# Designing a nanobody against UDP-glucose 4-epimerase: a residue-by-residue account

The target is a bacterial UDP-glucose 4-epimerase, possibly one domain of it; the enzyme interconverts UDP-glucose and UDP-galactose. The binder is a nanobody, numbered sequentially along its chain. Both the structures and the outcomes below come from a prediction model, not from measurement, and may not reflect real binding.

Target sequence: MASRGSVIPLWIDQIKSGKPITITDPNMTRFMMTLDDAVDLVLYAFEHGVNGDLFVQKAPAATLEVLAESLKELYRTDTEVKVIGTRHGEKLYETLVTREEMFRSEDMGEYFRVPADARDLNYDKFFVEGQEDISKVEDYHSHNTHRLDKEEMKQLLLKLPEVREDVLK

Starting design: QVQLVETGGGLVQPGGSLRLSCTASGFTFSNRFMTWYRQAPGKQRELVAVIDENGDPINYTDSVRGRFTISRDNTKNMVYLQMNSLKPEDTAVYYCNVLPRYSWGQGTQVTVSS

A model of the two together, with the target as the first chain:
């Protein structure tokens, strides 16, 4: 679940210490992928892939604002949210599949399949299809995937043992 | 491919009961939180109930608390929603899903009317 392992533990510590929650940018997004999702991805790739294929899960994302608000509501706190700005080189979103990879990828419903060497094995198919859609191809990243709303985010945070123990006791 | 198949909906009078069932496949069911959502005409889909991997309900929306019970059977990959004391406000298409949610099934229609 926690896409950037330091943010959620940091915010829980700030809440418990009575300190403001510090966020870099409220509009920044991160993928919300769990360990269970990773296991399912590996199983799917074994069932449907050939050697060299890359499989990428279509995952939900949340803004840091929604994540922080969800955590505050679970912990029943009204502590301040302090925006501290982005650091050098820090991106507003995470990219899982580049535009170049998306160009040759196959949409499998819940997953993208990126062939290892589509140019040699599937060149004519990808070339024809890609030329039709090349102007529409984008990276797959956390800004252009579906968003968790606050209620969904709150329930997902309860998958974390620390949060569940703190909140559901 | 994730598949979610909801059944058990129908027409019922106010105060009646229904039990919804959901068969799930295409993911590892036994270690995931499962959910029920509903969507009434003209409204956004809303989260109704959540059950953890151990079969312990962890949330109900306020309007159904005490009337609805979520449960699961990990040996059958099934999730259930027992709906008692049904009200006209409960009229909706009901969907099950995994948490975090992904693709929707077709849902099952519940209509509470005289």
């Amino acid at each position: 679940m926690a896409s950037r392992g330091s943010v959620i533990p940091l915010w829980i510590d700030q809440i418990k210490s009575g300190k403001p929650i510090t966020i870099t940018d409220p509009n920044m997004t991160r993928f919300m992928m769990t360990l269970d999702d990773a296991v399912d991805l590996v199983l799917y790739a074994f069932e449907h892939g050939v050697n060299g294929d890359l499989f990428v899960q279509k995952a939900p994302a949340a803004t840091l604002e929604v994540l922080a608000e969800s955590l505050k509501e679970l912990y029943r706190t009204d502590t301040e949210v302090k925006v501290i700005g982005t650091r050098h080189g820090e991106k507003l979103y995470e990219t899982l599949v580049t535009r170049e990879e998306m160009f040759r990828s196959e949409d499998m419903g819940e997953y993208f399949r990126v062939p290892a060497d589509a140019r040699d094995l599937n060149y004519d198919k990808f070339f024809v299809e890609g030329q039709e859609d090349i102007s529409k191809v984008e990276d797959y990243h956390s800004h252009n995937t579906h968003r968790l709303d606050k209620e969904e985010m709150k329930q997902l945070l309860l998958k974390l043992p620390e949060v569940r123990e703190d909140v559901l006791k | 491919q994730v598949q979610l198949v909801e059944t058990g909906g129908g027409l019922v009078q106010p105060g009646g009961s229904l039990r919804l069932s959901c068969t799930a496949s295409g993911f590892t069911f036994s270690n995931r939180f499962m959910t029920w959502y509903r969507q009434a005409p003209g409204k956004q889909r809303e989260l109704v109930a959540v059950i953890d991997e151990n079969g312990d309900p962890i949330n109900y929306t306020d309007s159904v608390r005490g009337r609805f019970t979520i449960s699961r059977d990990n040996t059958k990959n099934m999730v259930y929603l027992q709906m008692n004391s049904l009200k006209p406000e409960d009229t909706a298409v009901y969907y099950c899903n995994v948490l975090p949610r992904y693709s929707w099934g077709q849902g099952t229609q519940v209509t509470v009317s005289s």

The starting design sat mainly against two helical stretches of the target. In CDR1, the binder's Arg32 lay among the target's Asp36, Asp37 and Asp40, bridging the last two, although Lys159 was close by. Its neighbor Phe33 covered Leu158, Lys159 and Arg164, while Thr28 and Asn31 bonded to Asp40 and Asp36. From CDR2, Asp52 and Glu53 formed salt bridges with Arg164. In CDR3, Leu99 rested on Gln155 and Leu156, and Tyr102 and Ser103 met Glu110. This was the first incumbent.

## 1. Positions 32, 99 and 103

The mutations were lysine in place of Arg32, isoleucine in place of Leu99 and histidine in place of Ser103. Together they were predicted to be severely damaging, and the incumbent stayed. The model could not place this design reliably, so there were no new contacts to read. Lysine keeps the positive charge that suits the aspartates, so charge alone does not explain the loss; blame cannot be divided among the three.

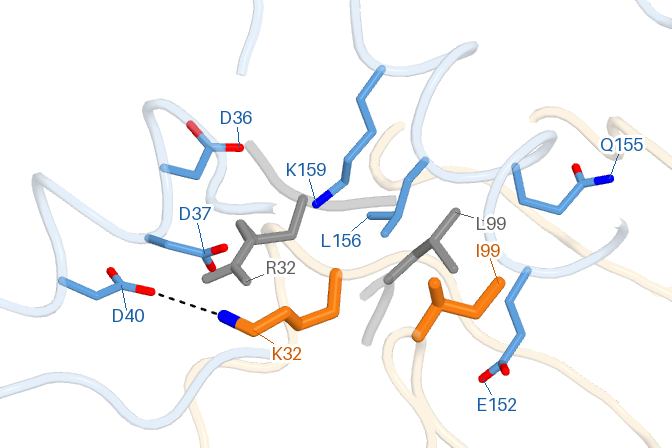
Lysine in place of Arg32 and isoleucine in place of Leu99 (old side chains gray, new ones orange), near the target's Asp36, Asp37, Asp40, Glu152, Gln155, Leu156 and Lys159 (blue). Throughout, dashed lines are the polar contacts of just the one model drawn; a bond that most other predictions lack is treated as absent in the text.

## 2. Positions 32, 33 and 102

This design carried phenylalanine in place of Arg32, methionine in place of Phe33 and serine in place of Tyr102. It underperformed the incumbent in silico, which was kept. The binder settled in a different pose: Phe32 moved to Gln155, Met33 kept only Leu158, and Ser102 lost Tyr102's contact with Glu110. An uncharged ring cannot form Arg32's salt bridges to Asp37 and Asp40, which probably contributed.

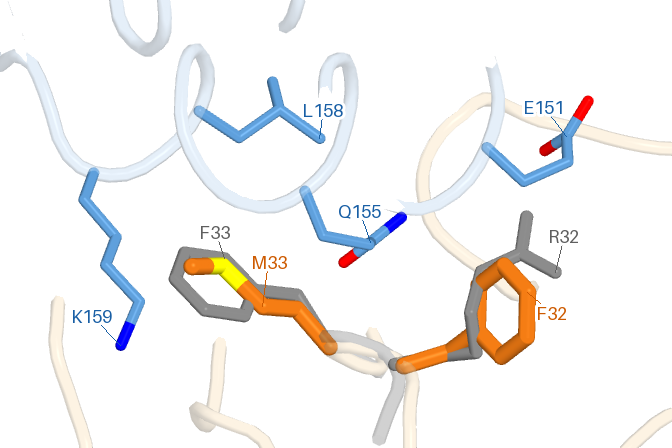
Phenylalanine in place of Arg32 and methionine in place of Phe33, with the old binder laid onto the new pose, near the target's Glu151, Gln155, Leu158 and Lys159.

## 3. Positions 32, 58 and 102

Next came histidine in place of Arg32, leucine in place of Ile58 and isoleucine in place of Tyr102. The trio was predicted to be advantageous and became the incumbent. His32 still touched Asp36 and hydrogen-bonded to Asp40, but Arg32's salt bridges were gone. Leu58, in CDR2, made only slight contact with Gln155 and Leu168, and Ile102 shifted from Glu110 to Lys58. The binder's Arg101 gained a salt bridge with Asp40, which may have made up for some of the lost charge pairing.

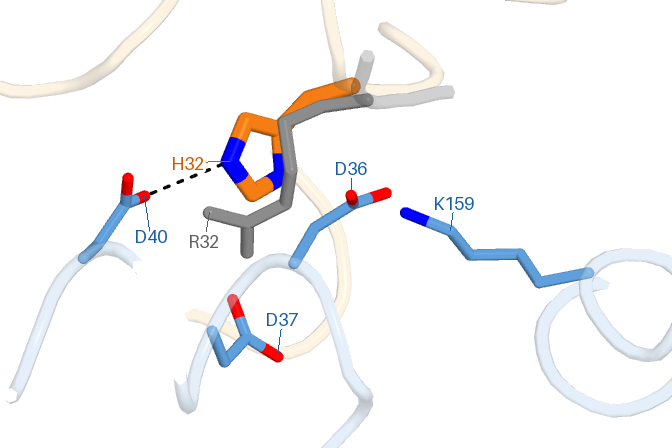
Histidine in place of Arg32, near the target's Asp36, Asp37, Asp40 and Lys159.

## 4. Positions 32, 33 and 103

Here arginine replaced His32, tryptophan replaced Phe33 and arginine replaced Ser103. The design fell far below the incumbent in silico and was dropped. No dependable placement emerged. In the incumbent, Ser103 hydrogen-bonded to Glu110 through both backbone and side chain. Arginine's charge would suit that glutamate, so its bulk, or that of Trp33, is a likelier problem, though neither was tested alone.

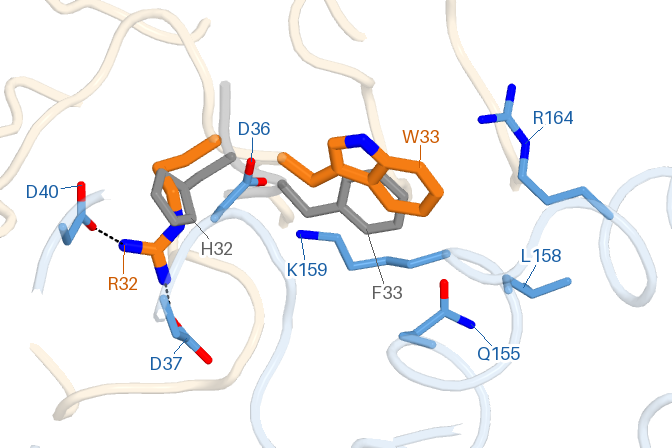
Tryptophan in place of Phe33 and arginine in place of His32, near the target's Asp36, Asp37, Asp40, Gln155, Leu158, Lys159 and Arg164.

## 5. Positions 33, 53 and 58

The mutations were leucine in place of Phe33, serine in place of Glu53 and isoleucine in place of Leu58. In combination they were predicted to be strongly damaging, leaving the incumbent unchanged. Again the predicted position was too uncertain to interpret. Glu53 had paired with the target's Arg164; uncharged serine cannot, which is one plausible cause among three changes.

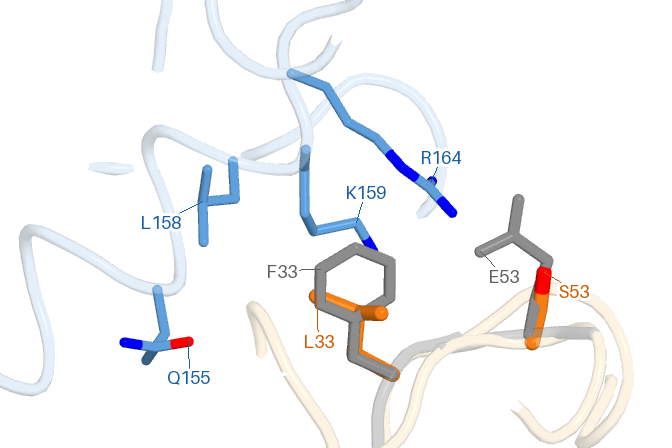
Leucine in place of Phe33 and serine in place of Glu53, laid onto the earlier design's pose, near the target's Gln155, Leu158, Lys159 and Arg164.

## 6. Positions 32 and 58

Arginine in place of His32 was paired with asparagine in place of Leu58. The pair was predicted to be tolerated, with no real change in rank, so the incumbent stayed. Arg32 regained salt bridges with Asp37 and Asp40, but Arg101 lost its own to the same two residues. That looks like an even trade of charge pairs. Asn58 touched Gln155 and Leu158 only lightly.

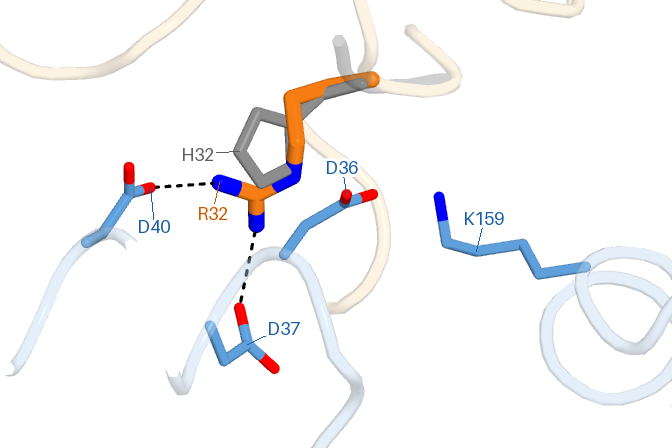
Arginine in place of His32, near the target's Asp36, Asp37, Asp40 and Lys159.

## 7. Positions 33, 99 and 102

Leucine in place of Phe33, methionine in place of Leu99 and phenylalanine in place of Ile102 were tried together. This design trailed the incumbent by a wide margin in silico and was not carried forward. The model gave no trustworthy pose. Phe33 had covered Leu158, Lys159 and Arg164, and Leu99 had rested on Glu152 and Leu156. All three replacements are nonpolar, so polarity does not explain the result; shape might.

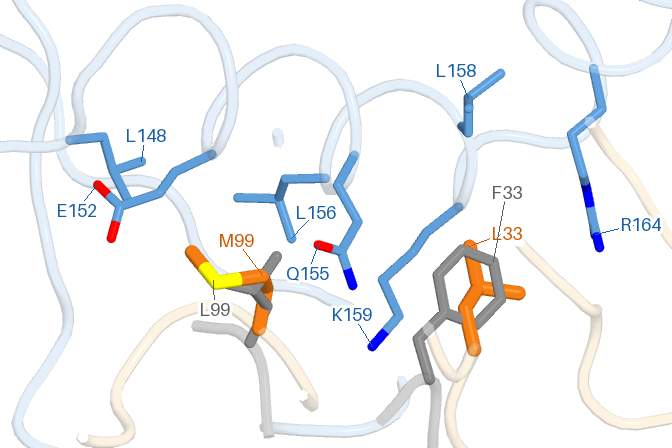
Leucine in place of Phe33 and methionine in place of Leu99, near the target's Leu148, Glu152, Gln155, Leu156, Leu158, Lys159 and Arg164.

## 8. Positions 32 and 102

Arginine in place of His32 was now combined with tyrosine in place of Ile102. The combination outperformed the incumbent in silico and replaced it. Arg32 bridged Asp37 and Asp40 and hydrogen-bonded to the backbone of Asp36, while Tyr102 left Lys58 for Glu110. A positive charge among aspartates is a natural fit, but the pair shares the credit. This incumbent differed from the starting design only by Leu58.

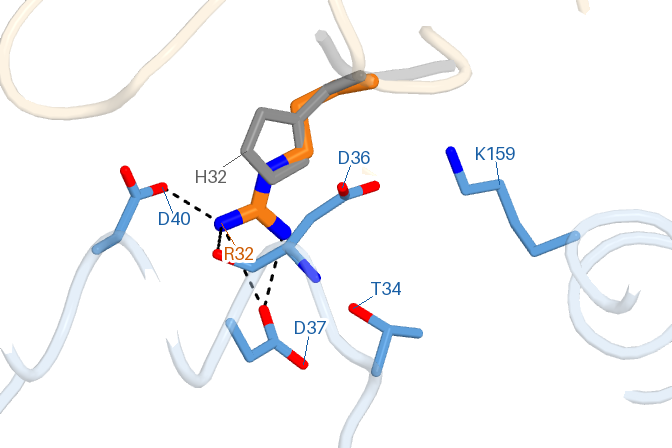
Arginine in place of His32, near the target's Thr34, Asp36, Asp37, Asp40 and Lys159.

## 9. Positions 28, 59 and 103

The changes were serine in place of Thr28, glutamine in place of Asn59 and glycine in place of Ser103. As a set they were predicted to be highly damaging, and the incumbent held. The design could not be positioned with any certainty. Serine retains the hydroxyl of Thr28, which had bonded to Asp40. Glycine, having no side chain, cannot supply Ser103's side-chain bond to Glu110, a possible contributor.

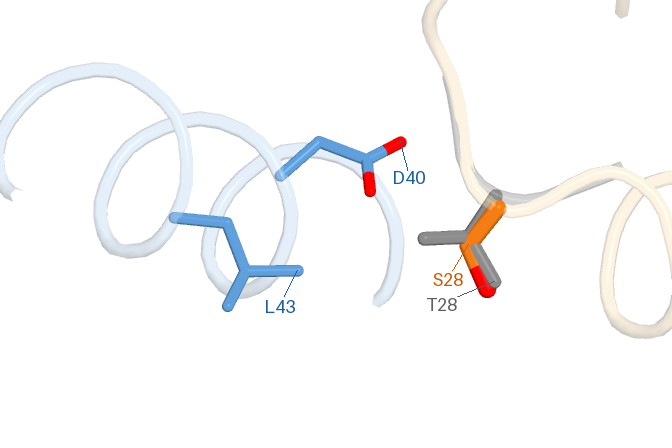
Serine in place of Thr28, laid onto the earlier design's pose, near the target's Asp40 and Leu43.

## 10. Positions 99 and 102

Two CDR3 mutations followed: phenylalanine in place of Leu99 and glycine in place of Tyr102. The resulting design underperformed badly in silico, so the incumbent remained. Its placement was unresolved. Leu99 had sat against Gln155 and Leu156, and Tyr102 against Glu110. Glycine removes that second contact surface entirely, which may have mattered, but the larger ring at position 99 is equally suspect.

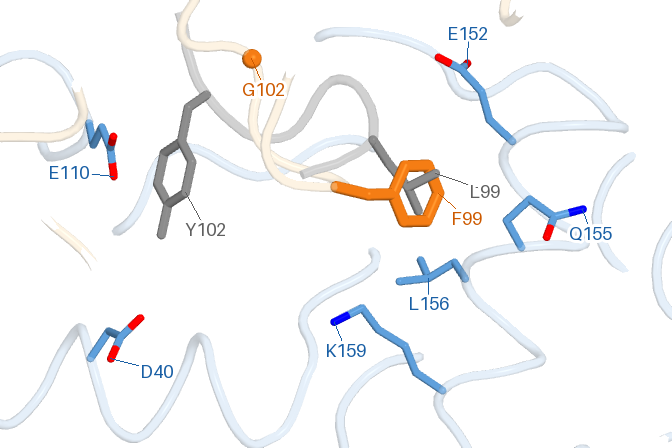
Phenylalanine in place of Leu99 and glycine in place of Tyr102, near the target's Asp40, Glu110, Glu152, Gln155, Leu156 and Lys159.

## 11. Positions 31 and 58

Threonine in place of Asn31 was joined by asparagine in place of Leu58. The pair was predicted to be advantageous and became the incumbent. Thr31 kept the backbone hydrogen bond to Lys159 and added a side-chain bond to Asp36. Asn58 replaced Leu58's slight contacts with a hydrogen bond to Gln155, although neighboring Asn59 lost its contact there. Matching polar groups probably helped, but the two effects were not separated.

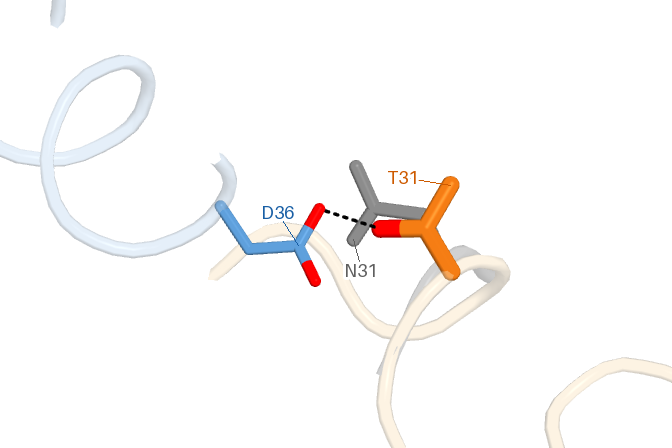
Threonine in place of Asn31, near the target's Asp36.

## 12. Positions 52 and 99

Glycine in place of Asp52 accompanied serine in place of Leu99. The design ranked far below the incumbent in silico and was rejected. The binder moved to a different pose, where Ser99 touched Thr63 and its backbone bonded to Asn27 and Arg147. Gly52 lost Asp52's slight contact with Arg164. Small, polar serine is a poor substitute for leucine against Leu156, a likely but unisolated cause.

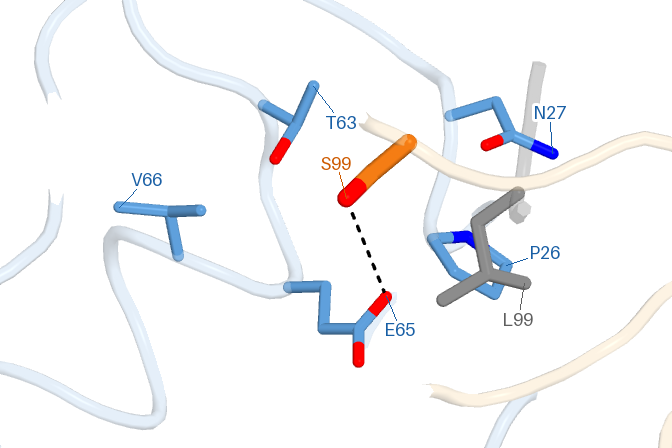
Serine in place of Leu99, with the old binder laid onto the new pose, near the target's Pro26, Asn27, Thr63, Glu65 and Val66.

## 13. Positions 27, 31 and 33

Three CDR1 mutations came together: tyrosine in place of Phe27, arginine in place of Thr31 and tryptophan in place of Phe33. They were predicted to be very damaging, and the incumbent stayed. Trp33 still covered Leu158, Lys159 and Arg164. Arg31 gained a salt bridge with Asp40 but gave up the bonds to Asp36 and Lys159. Elsewhere, Thr28 lost both bonds to Asp40 and Glu53 lost Arg164. One new charge pair apparently did not repay those losses.

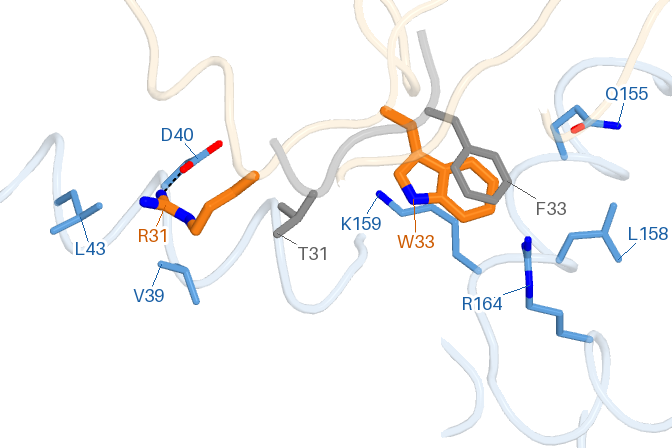
Tryptophan in place of Phe33 and arginine in place of Thr31, near the target's Val39, Asp40, Leu43, Gln155, Leu158, Lys159 and Arg164.

## 14. Positions 27 and 102

Methionine in place of Phe27 was tested with leucine in place of Tyr102. Both were predicted to be tolerated together, leaving the ranking essentially level and the incumbent in place. Met27 kept Phe27's slight contact with Asp40, and Leu102 still lay against Glu110. Arg101 did lose its salt bridge with Asp37. The preserved contacts suggest that an aromatic ring is not strictly needed at position 102.

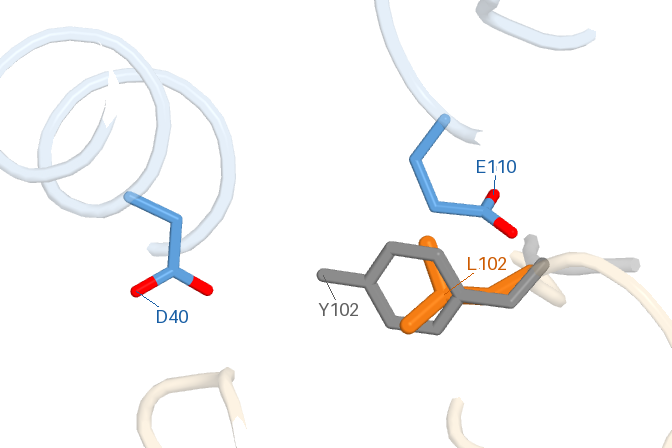
Leucine in place of Tyr102, near the target's Asp40 and Glu110.

## 15. Positions 33 and 52

Isoleucine in place of Phe33 was combined with tyrosine in place of Asp52. This design underperformed the incumbent heavily in silico and went no further. The pose shifted. Ile33 kept Lys159 but lost Leu158 and Arg164, while Tyr52 reached Leu158 and the backbone of Gln155. Asn58 lost its bond to Gln155. Isoleucine's smaller, non-aromatic side chain may cover this patch too poorly, though Tyr52 could also have caused the shift.

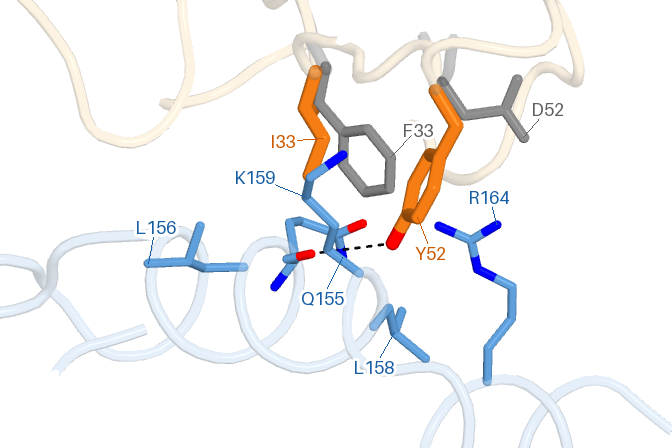
Isoleucine in place of Phe33 and tyrosine in place of Asp52, near the target's Gln155, Leu156, Leu158, Lys159 and Arg164.

## 16. Positions 31 and 103

The mutations were serine in place of Thr31 and aspartate in place of Ser103. Together they were predicted to be severely damaging, so the incumbent was retained. Ser31 only grazed Asp36 and Lys159, and Asp103 lost both bonds to Glu110. Two negative charges facing each other should repel, a reasonable explanation for the loss at 103. Asn58's bond to Gln155 disappeared as well.

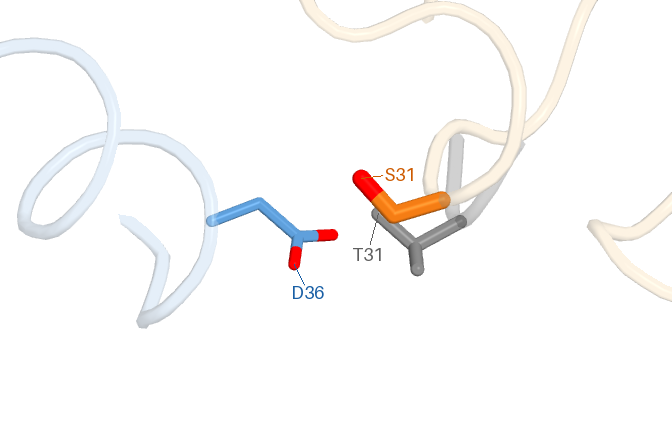
Serine in place of Thr31, near the target's Asp36.

## 17. Positions 32 and 33

Lysine in place of Arg32 was tried alongside glutamine in place of Phe33. The design was far inferior to the incumbent in silico and was set aside. No pose could be relied on. Lysine again preserved the charge facing the aspartates, whereas glutamine put a polar side chain where an aromatic ring had covered Leu158. The latter may be the greater fault, but the pair was not split.

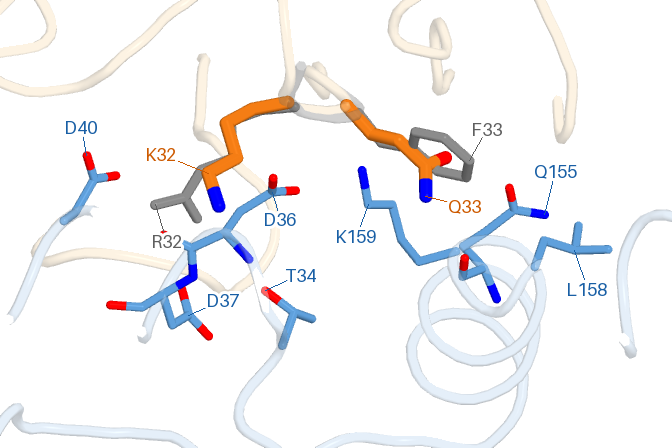
Glutamine in place of Phe33 and lysine in place of Arg32, laid onto the earlier design's pose, near the target's Thr34, Asp36, Asp37, Asp40, Gln155, Leu158 and Lys159.

## 18. Positions 32 and 102

Finally, asparagine replaced Arg32 and threonine replaced Tyr102. The two were predicted to be damaging, and the incumbent stood. Asn32 hydrogen-bonded to Lys159 instead of engaging the aspartates, and Thr102 moved from Glu110 to His146. Thr31 also lost its backbone bond to Lys159. Neutral asparagine cannot form salt bridges with Asp37 and Asp40, which probably accounts for part of the decline.

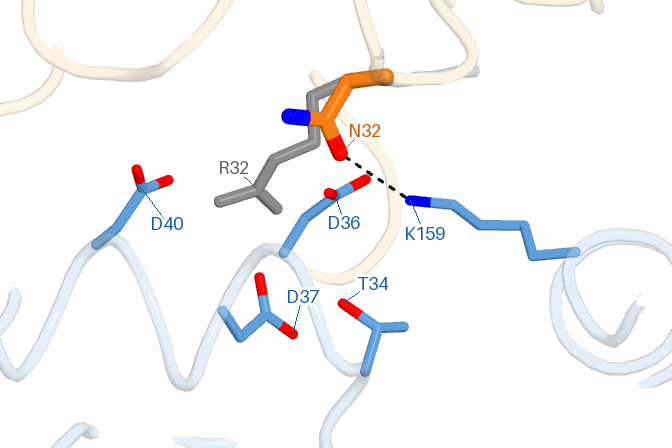
Asparagine in place of Arg32, near the target's Thr34, Asp36, Asp37, Asp40 and Lys159.

## The final design

The best design overall was the one from the eleventh trial. It differed from the start at just two positions, Thr31 for Asn31 and Asn58 for Ile58, and was predicted to outperform it by a wide margin.

Final design: QVQLVETGGGLVQPGGSLRLSCTASGFTFSTRFMTWYRQAPGKQRELVAVIDENGDPNNYTDSVRGRFTISRDNTKNMVYLQMNSLKPEDTAVYYCNVLPRYSWGQGTQVTVSS

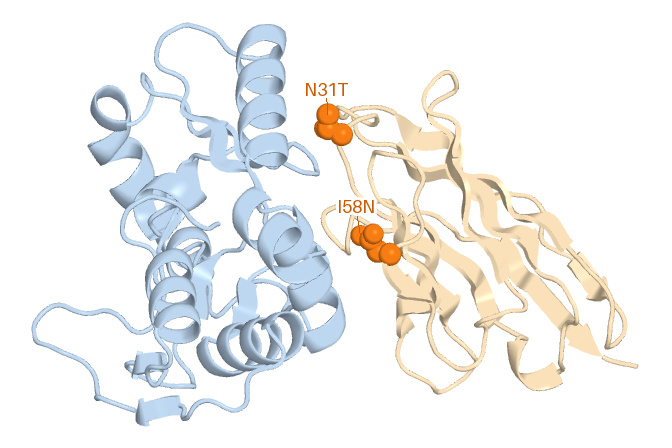
The whole final complex, with the target pale blue, the binder pale orange and the side chains that differ from the start shown as orange spheres.

## What this target wants from a binder

The predictions favor a positive side chain at position 32, facing Asp36, Asp37 and Asp40. Arginine served best; histidine worked in one improved design, while phenylalanine and asparagine appeared only in losing ones. Lysine failed twice despite its charge, each time with other mutations.

Beside it, they favor phenylalanine at 33 over Leu158, Lys159 and Arg164. Every design that changed it lost, though never with that change alone, and tryptophan once kept all three contacts. Leucine at 99, against Gln155 and Leu156, has similar support: isoleucine, methionine, phenylalanine and serine all came in losing combinations.

Small polar residues suit the edges: threonine at 31 for Asp36, asparagine at 58 for Gln155, and serine at 103 for Glu110. Position 58 also accepts leucine, the only difference between the starting design and the better-ranked eighth. At 102, tyrosine is a sound choice against Glu110 and leucine looks acceptable, whereas glycine, serine and threonine appeared only in losing designs.

What to avoid, on these predictions, is negative charge facing Glu110, loss of positive charge beside the aspartates, and polar or poorly fitting replacements at 33 and 99. Because mutations were always made in groups, these are preferences to test one at a time, not settled rules.